# Side-chain swaps in an antibody Fv against ribosomal protein eL8

The surface that this antibody Fv covered on its target, large ribosomal subunit protein eL8, was a patchwork of loops and helices. It included a loop bearing an asparagine, two prolines and a glutamate, the pair of helical tyrosines that followed it, parts of other helices, and the N-terminal tail. Every structure and binding outcome described here came from computational prediction, and none was measured.

Target sequence: MEKSYVKFETPEDVSQKALDLVESSYRTGKVKKGTNEVIKSIERGESKLVVIAEDVNPPEVVYYLPSLCEDKKVPYVYVKKKADLGSKVGIASAASVSIVDYGKNEELYKSIVSALEQIKK

Starting design: VH: QVQLVQSGAEVKKPGASVKVSCKAFGYTFTDNSIHWVRQAPGQGLEWVGWILPLRGFTRYAQKFQGRVTMTRDTSISTAYMELSRLRSDDTAVYYCARFELDLDYGGVSWGQGTMVTVSS VL: DIQMTQSPSSVSASVGDRVTIACQASQYINDYLNWYQQRPGKAPQLLIYKADSLESGVPSRFSGSGSGTDFTLTINSLQPEDFATYYCQQTNDVPYTFGGGTKLEIK

Structure prediction before any mutation:
Amino acid sequence: MEKSYVKFETPEDVSQKALDLVESSYRTGKVKKGTNEVIKSIERGESKLVVIAEDVNPPEVVYYLPSLCEDKKVPYVYVKKKADLGSKVGIASAASVSIVDYGKNEELYKSIVSALEQIKK
Amino acid sequence: QVQLVQSGAEVKKPGASVKVSCKAFGYTFTDNSIHWVRQAPGQGLEWVGWILPLRGFTRYAQKFQGRVTMTRDTSISTAYMELSRLRSDDTAVYYCARFELDLDYGGVSWGQGTMVTVSS
Amino acid sequence: DIQMTQSPSSVSASVGDRVTIACQASQYINDYLNWYQQRPGKAPQLLIYKADSLESGVPSRFSGSGSGTDFTLTINSLQPEDFATYYCQQTNDVPYTFGGGTKLEIK
Repeated sequence: MEKSYVKFETPEDVSQKALDLVESSYRTGKVKKGTNEVIKSIERGESKLVVIAEDVNPPEVVYYLPSLCEDKKVPYVYVKKKADLGSKVGIASAASVSIVDYGKNEELYKSIVSALEQIKK
Repeated sequence: QVQLVQSGAEVKKPGASVKVSCKAFGYTFTDNSIHWVRQAPGQGLEWVGWILPLRGFTRYAQKFQGRVTMTRDTSISTAYMELSRLRSDDTAVYYCARFELDLDYGGVSWGQGTMVTVSS
Repeated sequence: DIQMTQSPSSVSASVGDRVTIACQASQYINDYLNWYQQRPGKAPQLLIYKADSLESGVPSRFSGSGSGTDFTLTINSLQPEDFATYYCQQTNDVPYTFGGGTKLEIK
């Protein structure tokens, strides 16, 4: 079942890479969690990647993130469960996360962005 | 304690517009969505739309697209719904409702409703 | 749009009875379904969220069940204050449609 804010299907391996990057960026870089902080990071030009859960209830809290990311040319990617995303940043669940600084994880970041560009083709 | 207080009843003629207000108390206004729901006399609940107060993003049911405008003033924690080109079948009680950030843990609170009557 | 079909449209029951109200979605909505109680002349109040979770302060005689497309609200041992209209609402995607309502009347 798809929700209207899920703009494309994310391959499972890309979703797992996104979760891995969130976790490593949380430990050794800088992430923002919470919808308001995610929005602010995009607007300020700080965001490198936005990760959005596909099971957000109610969906309006993430509804406009894809459009905002496209306006600001920020890559964005989906993961299936907000619980999985939240666990990577030390909370019970997260609707979205913004990676501001991926630290030493550049290869993983580039792998995700490359995969996202193939999906857009 | 979350509380939503709406403006008073309105009587309007066909073709006019109405603007209903919904003032929020007891939570950070910009953290949650405000939904608008109406109920015609003796009828069920009908979803009109939502607004996200932080940025003013909105979504409306197709039936109301082009006639409804939802806005807010974050400095006074107040949401507004304006319905234009009123007709008699717009006669209803209009509710605002606050939906918690994560409904997986509940948290829907309703205003008291605003009766809007459209008659000649 | 996701259509929500609620049945029955009305039911008469006595204090102490058990009542079951059904709600069916026109497509899969997981468990993103709320139940509301509306007493005459009052705003709706949330009873059940996420199909089966009881809102704080709601008596334990209310319960919800179901997932996917078929959902049920059950009221055990009806009390006088339970005579009201009940609505389901899906929150899976916009528009967040309601069922048509079930009016519960005292016999």

Residues are numbered sequentially along each chain, without an antibody numbering scheme. Binder residues carry the label VH or VL, and unlabelled residues belong to the target. Each step was compared with the reference, meaning the best design up to that point, which at first was the starting design.

## 1. VL D93Y

VL D93, in CDR-L3, lay against K3 in the target's tail and hydrogen-bonded to both the backbone and the side chain of S4. Swapping it for tyrosine was predicted to weaken binding greatly, and the reference stayed as it was.

The variant could not be placed reliably on the target, so its contacts were unknown. A bulky ring probably could not reproduce the close hydrogen bonds of a short carboxylate.

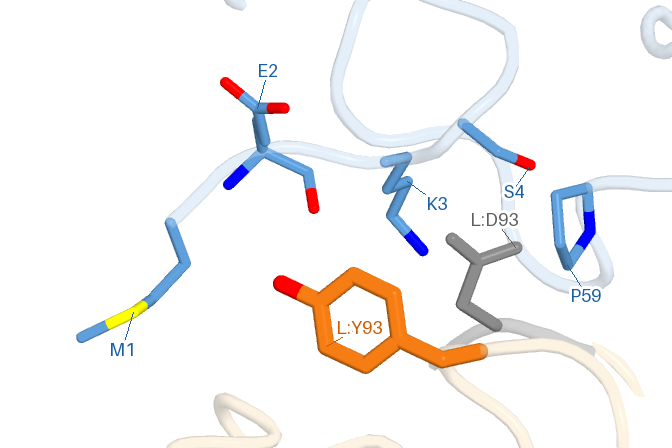
VL D93Y laid onto the reference pose, with the old side chain in gray, the new one in orange, and target residues M1, E2, K3, S4 and P59 in blue. In every panel, a dashed line is a polar contact in that particular model; some don't hold up in repeat predictions, and the text doesn't count them.

## 2. VL D93S

This step put a small polar serine in place of the same aspartate beside K3 and S4. The result was a far poorer predicted binder, and it was set aside.

No trustworthy pose emerged. Serine is unlikely to crowd its neighbours, so bulk alone could not account for the sensitivity of this position. Its hydroxyl may have lacked the reach or the charge to hold the tail.

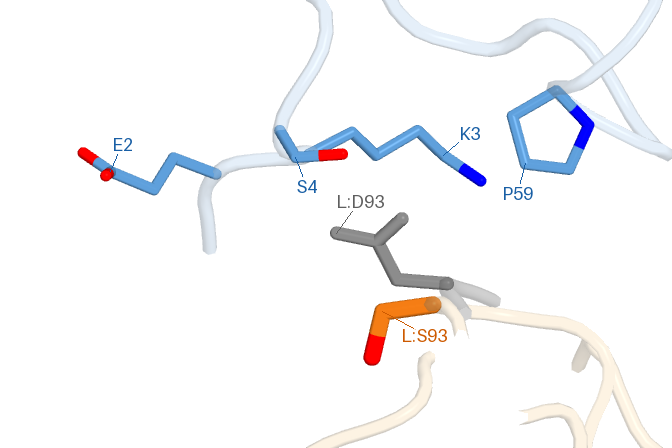
VL D93S overlaid on the reference pose, near target residues E2, K3, S4 and P59.

## 3. VL D93H

Histidine, which can both donate and accept hydrogen bonds, next replaced the aspartate that bonded to S4. The swap was predicted to destabilize the complex severely, so VL D93 remained.

Once more the binding geometry was unresolved. Tyrosine, serine and histidine all removed a negative charge, which suggested that the site favored a compact carboxylate, able to accept hydrogen bonds from S4 while sitting beside the positive K3.

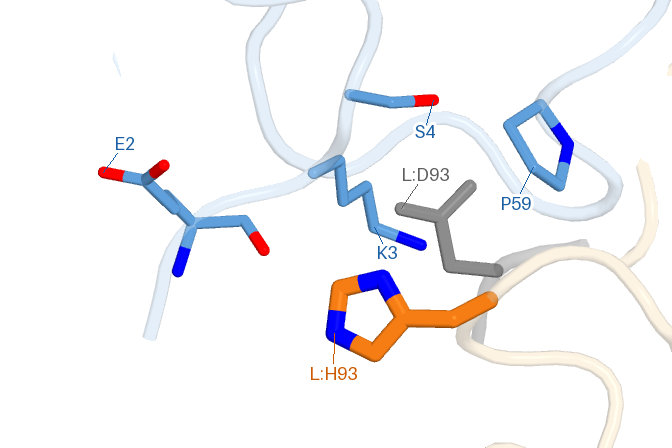
VL D93H superimposed on the reference pose, with target residues E2, K3, S4 and P59.

## 4. VH L52K

In CDR-H2, VH L52 rested against E60, a glutamate that also took hydrogen bonds from VH S33, VH H35 and VL Y96. Lysine here was predicted to weaken binding sharply and was not kept.

The prediction gave no dependable arrangement to inspect. Although lysine can pair with glutamate, E60 already had polar partners. The leucine plausibly formed a nonpolar wall around that network, in a place where a long charged side chain would be costly to bury.

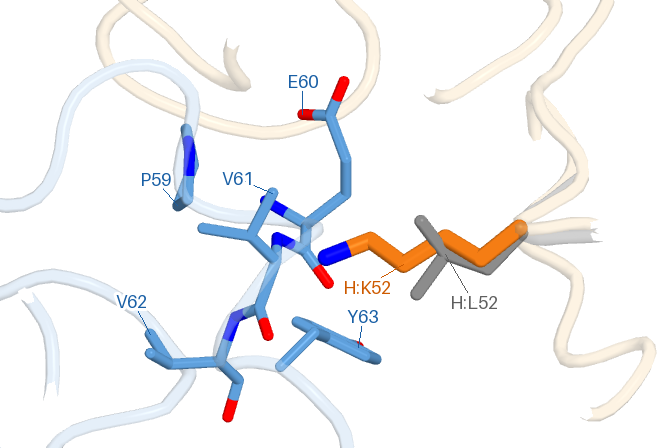
VH L52K laid onto the reference pose beside the target stretch from P59 to Y63, including E60.

## 5. VH D104I

VH D104, in CDR-H3, made a hydrogen bond to N57 and a salt bridge with K82. With isoleucine in its place, the Fv was a much poorer predicted binder, and the aspartate stayed.

The new contacts could not be assigned because the pose was uncertain. Isoleucine offers neither charge nor side-chain hydrogen bonds, so it probably suited these polar neighbours badly. It may also have altered the shape of the loop.

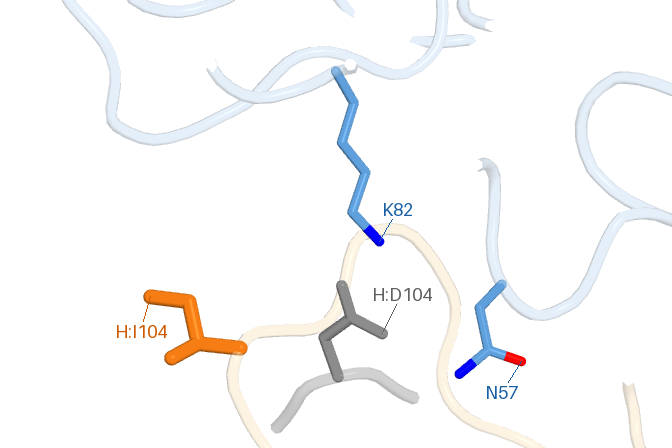
VH D104I overlaid on the reference pose, with target residues N57 and K82.

## 6. VH D102Y

The nearby VH D102, which paired with K82 and hydrogen-bonded to S93, was swapped for tyrosine. Predicted binding was about the same, and the reference was retained.

The tyrosine leaned on V61, and VH L101 gained contact with E60. Elsewhere, the hydrogen bond from VH D31 to N36, the contact of VH W50 with Y64, and the backbone bond between VH L103 and N57 disappeared. New nonpolar packing may have roughly offset these losses.

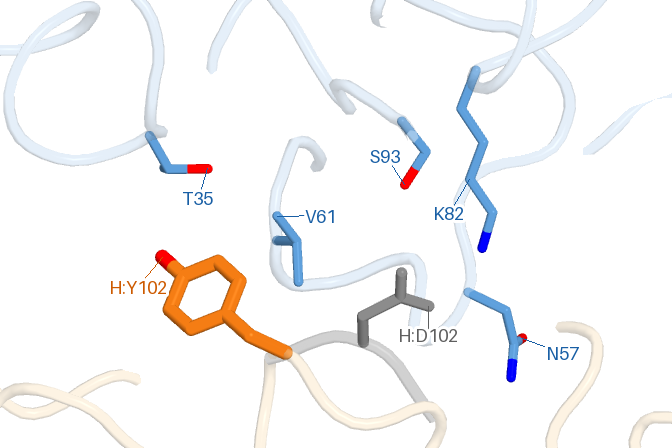
VH D102Y among target residues T35, N57, V61, K82 and S93.

## 7. VH R59F

Phenylalanine replaced VH R59, a CDR-H2 residue that lay against Y63 and hydrogen-bonded to it. This swap was predicted to strengthen binding, and the variant became the reference.

VH F59 kept the packing against Y63 without the hydrogen bond, and the bond from VH D31 to N36 was also lost. The likely reading was that Y63 mainly needed a nonpolar partner. An aromatic ring supplies one with less flexibility than arginine and with no charge to strip of water.

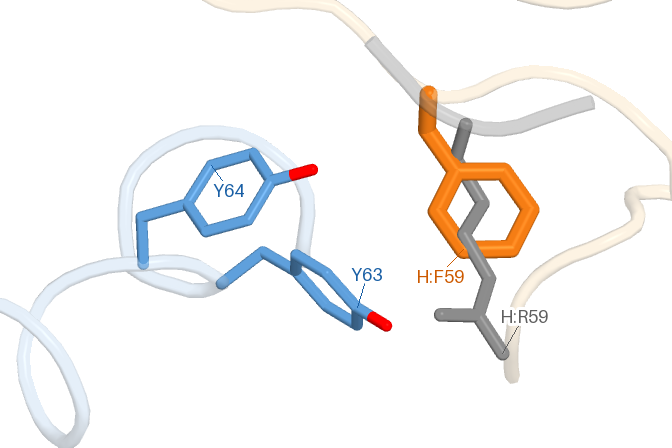
VH R59F next to target residues Y63 and Y64.

## 8. VH L101Y/G106L

Two CDR-H3 positions were enlarged together. VH L101 had touched V61, while VH G106 had made no consistent contact with the target. The pair was predicted neither to stabilize nor to destabilize the complex appreciably, and it was not carried forward.

VH Y101 spread across P58, E60 and V61, and VH L106 reached P58. The wider contact brought no evident gain, perhaps because fitting larger residues and giving up a glycine strained the loop. The separate effects of the swaps were unknown.

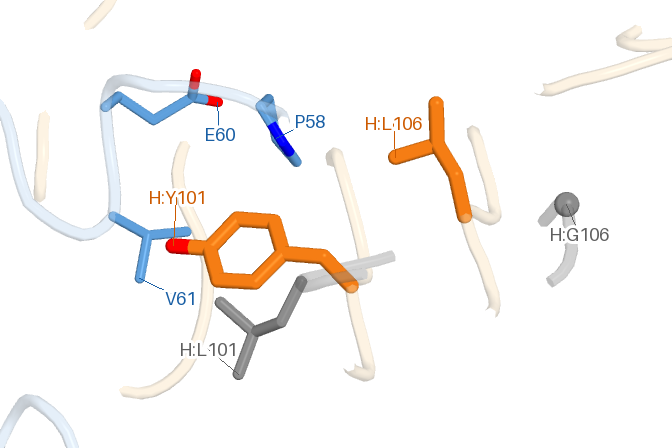
VH L101Y/G106L with target residues P58, E60 and V61.

## 9. VH L103I

VH L103 nestled against N57 and P58, and its backbone hydrogen-bonded to that of N57. Changing it to its isomer, isoleucine, gave a comparable predicted binder, so leucine was kept.

Isoleucine only grazed N57. The packing of VH S33 on E60 and of VH L54 on N36 was lost, as was the salt bridge from VH D104 to K82. These thinner contacts did not explain why the outcome held level.

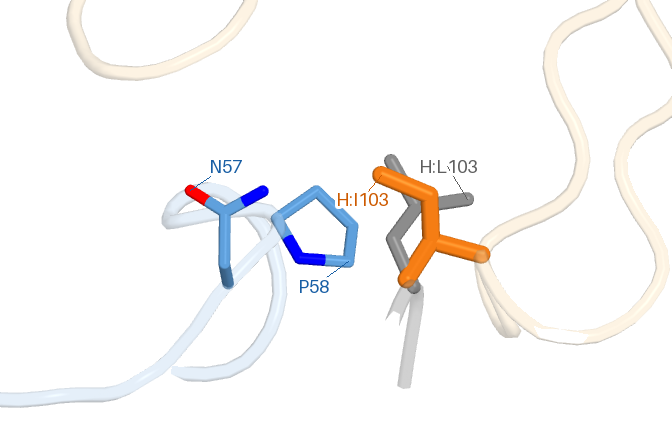
VH L103I beside target residues N57 and P58.

## 10. VH D102S

This step returned to VH D102, still salt-bridged to K82 in the reference, and shortened it to serine. Little change in binding was predicted, and the swap was not adopted.

Serine had no lasting contact with the target. VH L101 shifted from V61 to P58, and VH Y105 met P58 and hydrogen-bonded to E60. Meanwhile VH D104 lost K82 and VH W50 lost Y64. Together with step 6, this suggested that CDR-H3 could rearrange to make up for the absence of VH D102.

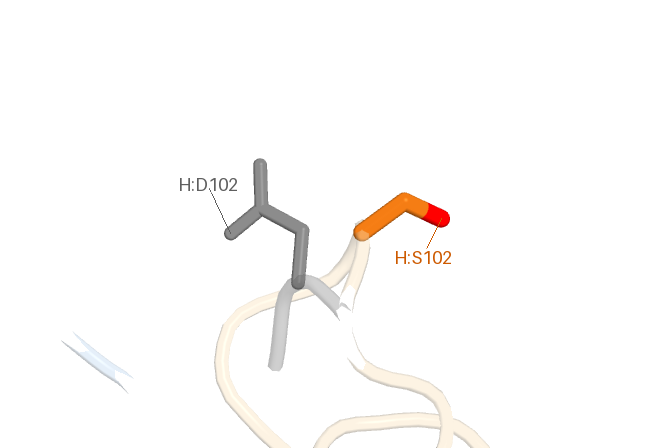
VH D102S, with the old binder laid onto the new pose and no target residue near enough to be drawn.

## 11. VH F57Y/VL Y32N

One swap was made in each chain. VH F57 had sat against Y64, while VL Y32, in CDR-L1, had touched K3 and N57 and hydrogen-bonded to the backbone of D55. Together the swaps were predicted to stabilize the complex, and both joined VH F59 in the reference.

VH Y57 preserved the ring contact with Y64. VL N32 gave up K3 and D55 but stayed against N57 and formed a hydrogen bond to it. A small amide may have matched that asparagine well, and the added hydroxyl on VH Y57 may have suited a partly exposed site. Neither swap was tested alone, so the credit belonged to the pair.

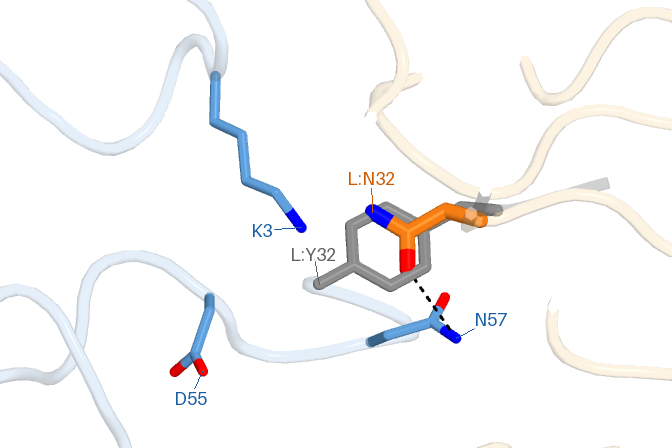
VL Y32N with target residues K3, D55 and N57.

## 12. VH F99R

VH F99, at the start of CDR-H3, made only glancing contact with E60. Arginine in its place left predicted binding essentially unchanged, and the reference stood.

The arginine settled against P58 and formed no salt bridge with E60. VH Y57 gained contact with I39 and a hydrogen bond to E43. However, VH R55 left I39, VH D102 lost K82, and VH L103 lost its backbone bond to N57. The gains and losses may simply have cancelled.

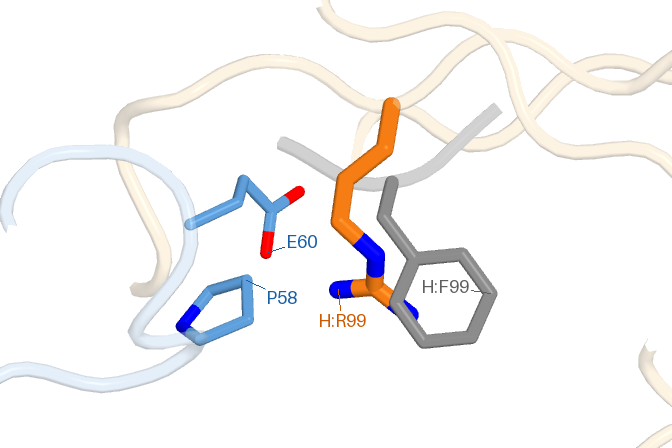
VH F99R near target residues P58 and E60.

## 13. VH R55I/VL N32S

In the reference, VH R55 lay along I39 and formed a salt bridge with E43, while VL N32 touched and hydrogen-bonded to N57. Replacing them with isoleucine and serine was predicted to weaken binding by a large margin, and neither swap was kept.

VH I55 contacted Y64 instead of I39 and E43, and VL S32 retained only the hydrogen bond to N57. VH L101 gained contact with E60, but VH L103 lost its whole hold on N57 and P58. The missing salt bridge, a looser fit around N57, or both could have been responsible.

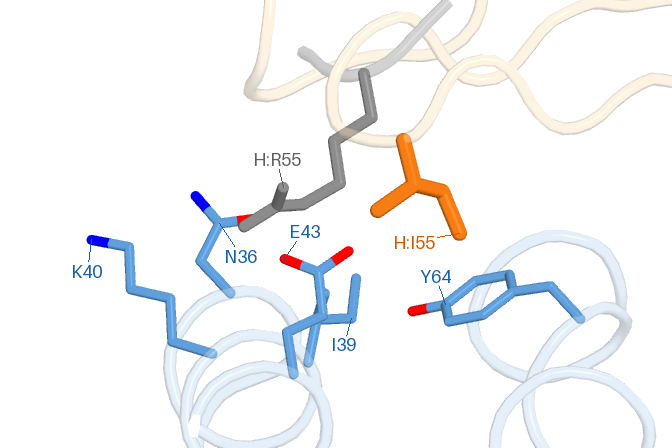
VH R55I with target residues N36, I39, K40, E43 and Y64.

## 14. VH E100S

VH E100, a CDR-H3 glutamate that just brushed P58, was swapped for serine. The variant was a better predicted binder and became the reference.

Serine was just as marginal a neighbour of P58, so direct contacts did not explain the gain. Removing a negative charge may have eased repulsion from the target's E60 or from the acidic residues of CDR-H3 itself.

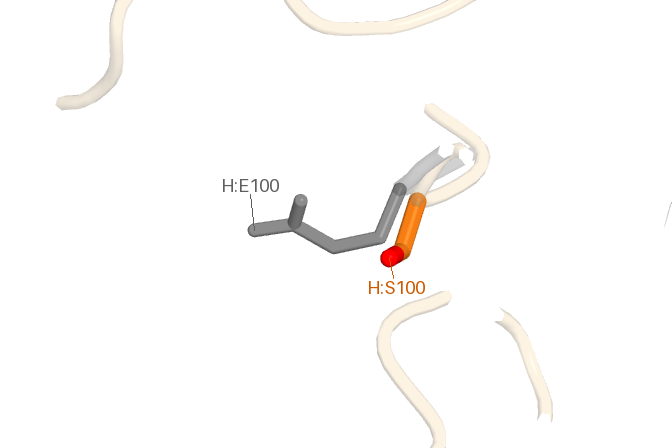
VH E100S, with no target residue close enough to be shown.

## The best design and what the target favored

The variant from step 14 was the best of the series and a far better predicted binder than the start. It carried VH F57Y/R59F/E100S and VL Y32N.

Final design: VH: QVQLVQSGAEVKKPGASVKVSCKAFGYTFTDNSIHWVRQAPGQGLEWVGWILPLRGYTFYAQKFQGRVTMTRDTSISTAYMELSRLRSDDTAVYYCARFSLDLDYGGVSWGQGTMVTVSS VL: DIQMTQSPSSVSASVGDRVTIACQASQYINDNLNWYQQRPGKAPQLLIYKADSLESGVPSRFSGSGSGTDFTLTINSLQPEDFATYYCQQTNDVPYTFGGGTKLEIK

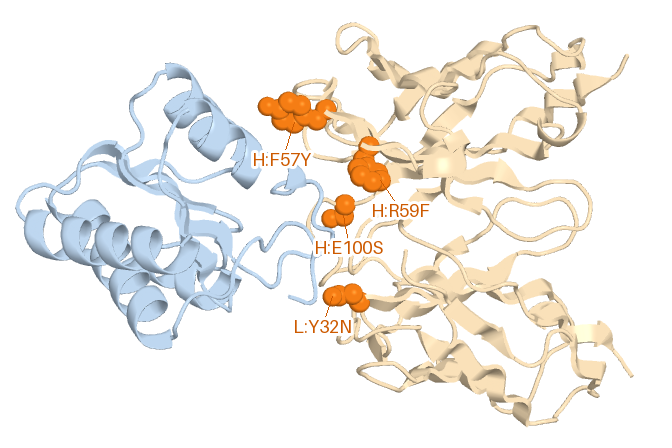
The whole final complex, with the target in pale blue, the binder in pale orange, and the side chains that differ from the start as orange spheres.

The final interface, which was predicted with confidence, centred on the target loop from N57 to V61. E60 took hydrogen bonds from VH S33, VH H35 and VL Y96 and was flanked by VH W50 and VH L52. N57 was held by VL N32, VL T91 and the backbone of VH L103. Around this centre, CDR-H2 covered Y63, Y64 and the helix bearing E43, the CDR-H3 aspartates met K82, and VL held the tail.

The predictions favored aspartate at VL 93 for K3 and S4, aspartate at VH 104 near K82, and a nonpolar leucine at VH 52 beside E60. They also favored an aromatic ring at VH 59 against Y63, a small neutral residue at VH 100, and tyrosine at VH 57 combined with asparagine at VL 32. VH 99, 101, 102, 103 and 106 tolerated the swaps tried, but extra contact there brought no predicted benefit. The changes to avoid were removing the carboxylate at VL 93, making VH 104 hydrophobic, placing a lysine at VH 52, and giving up VH R55, the partner of E43, together with VL N32.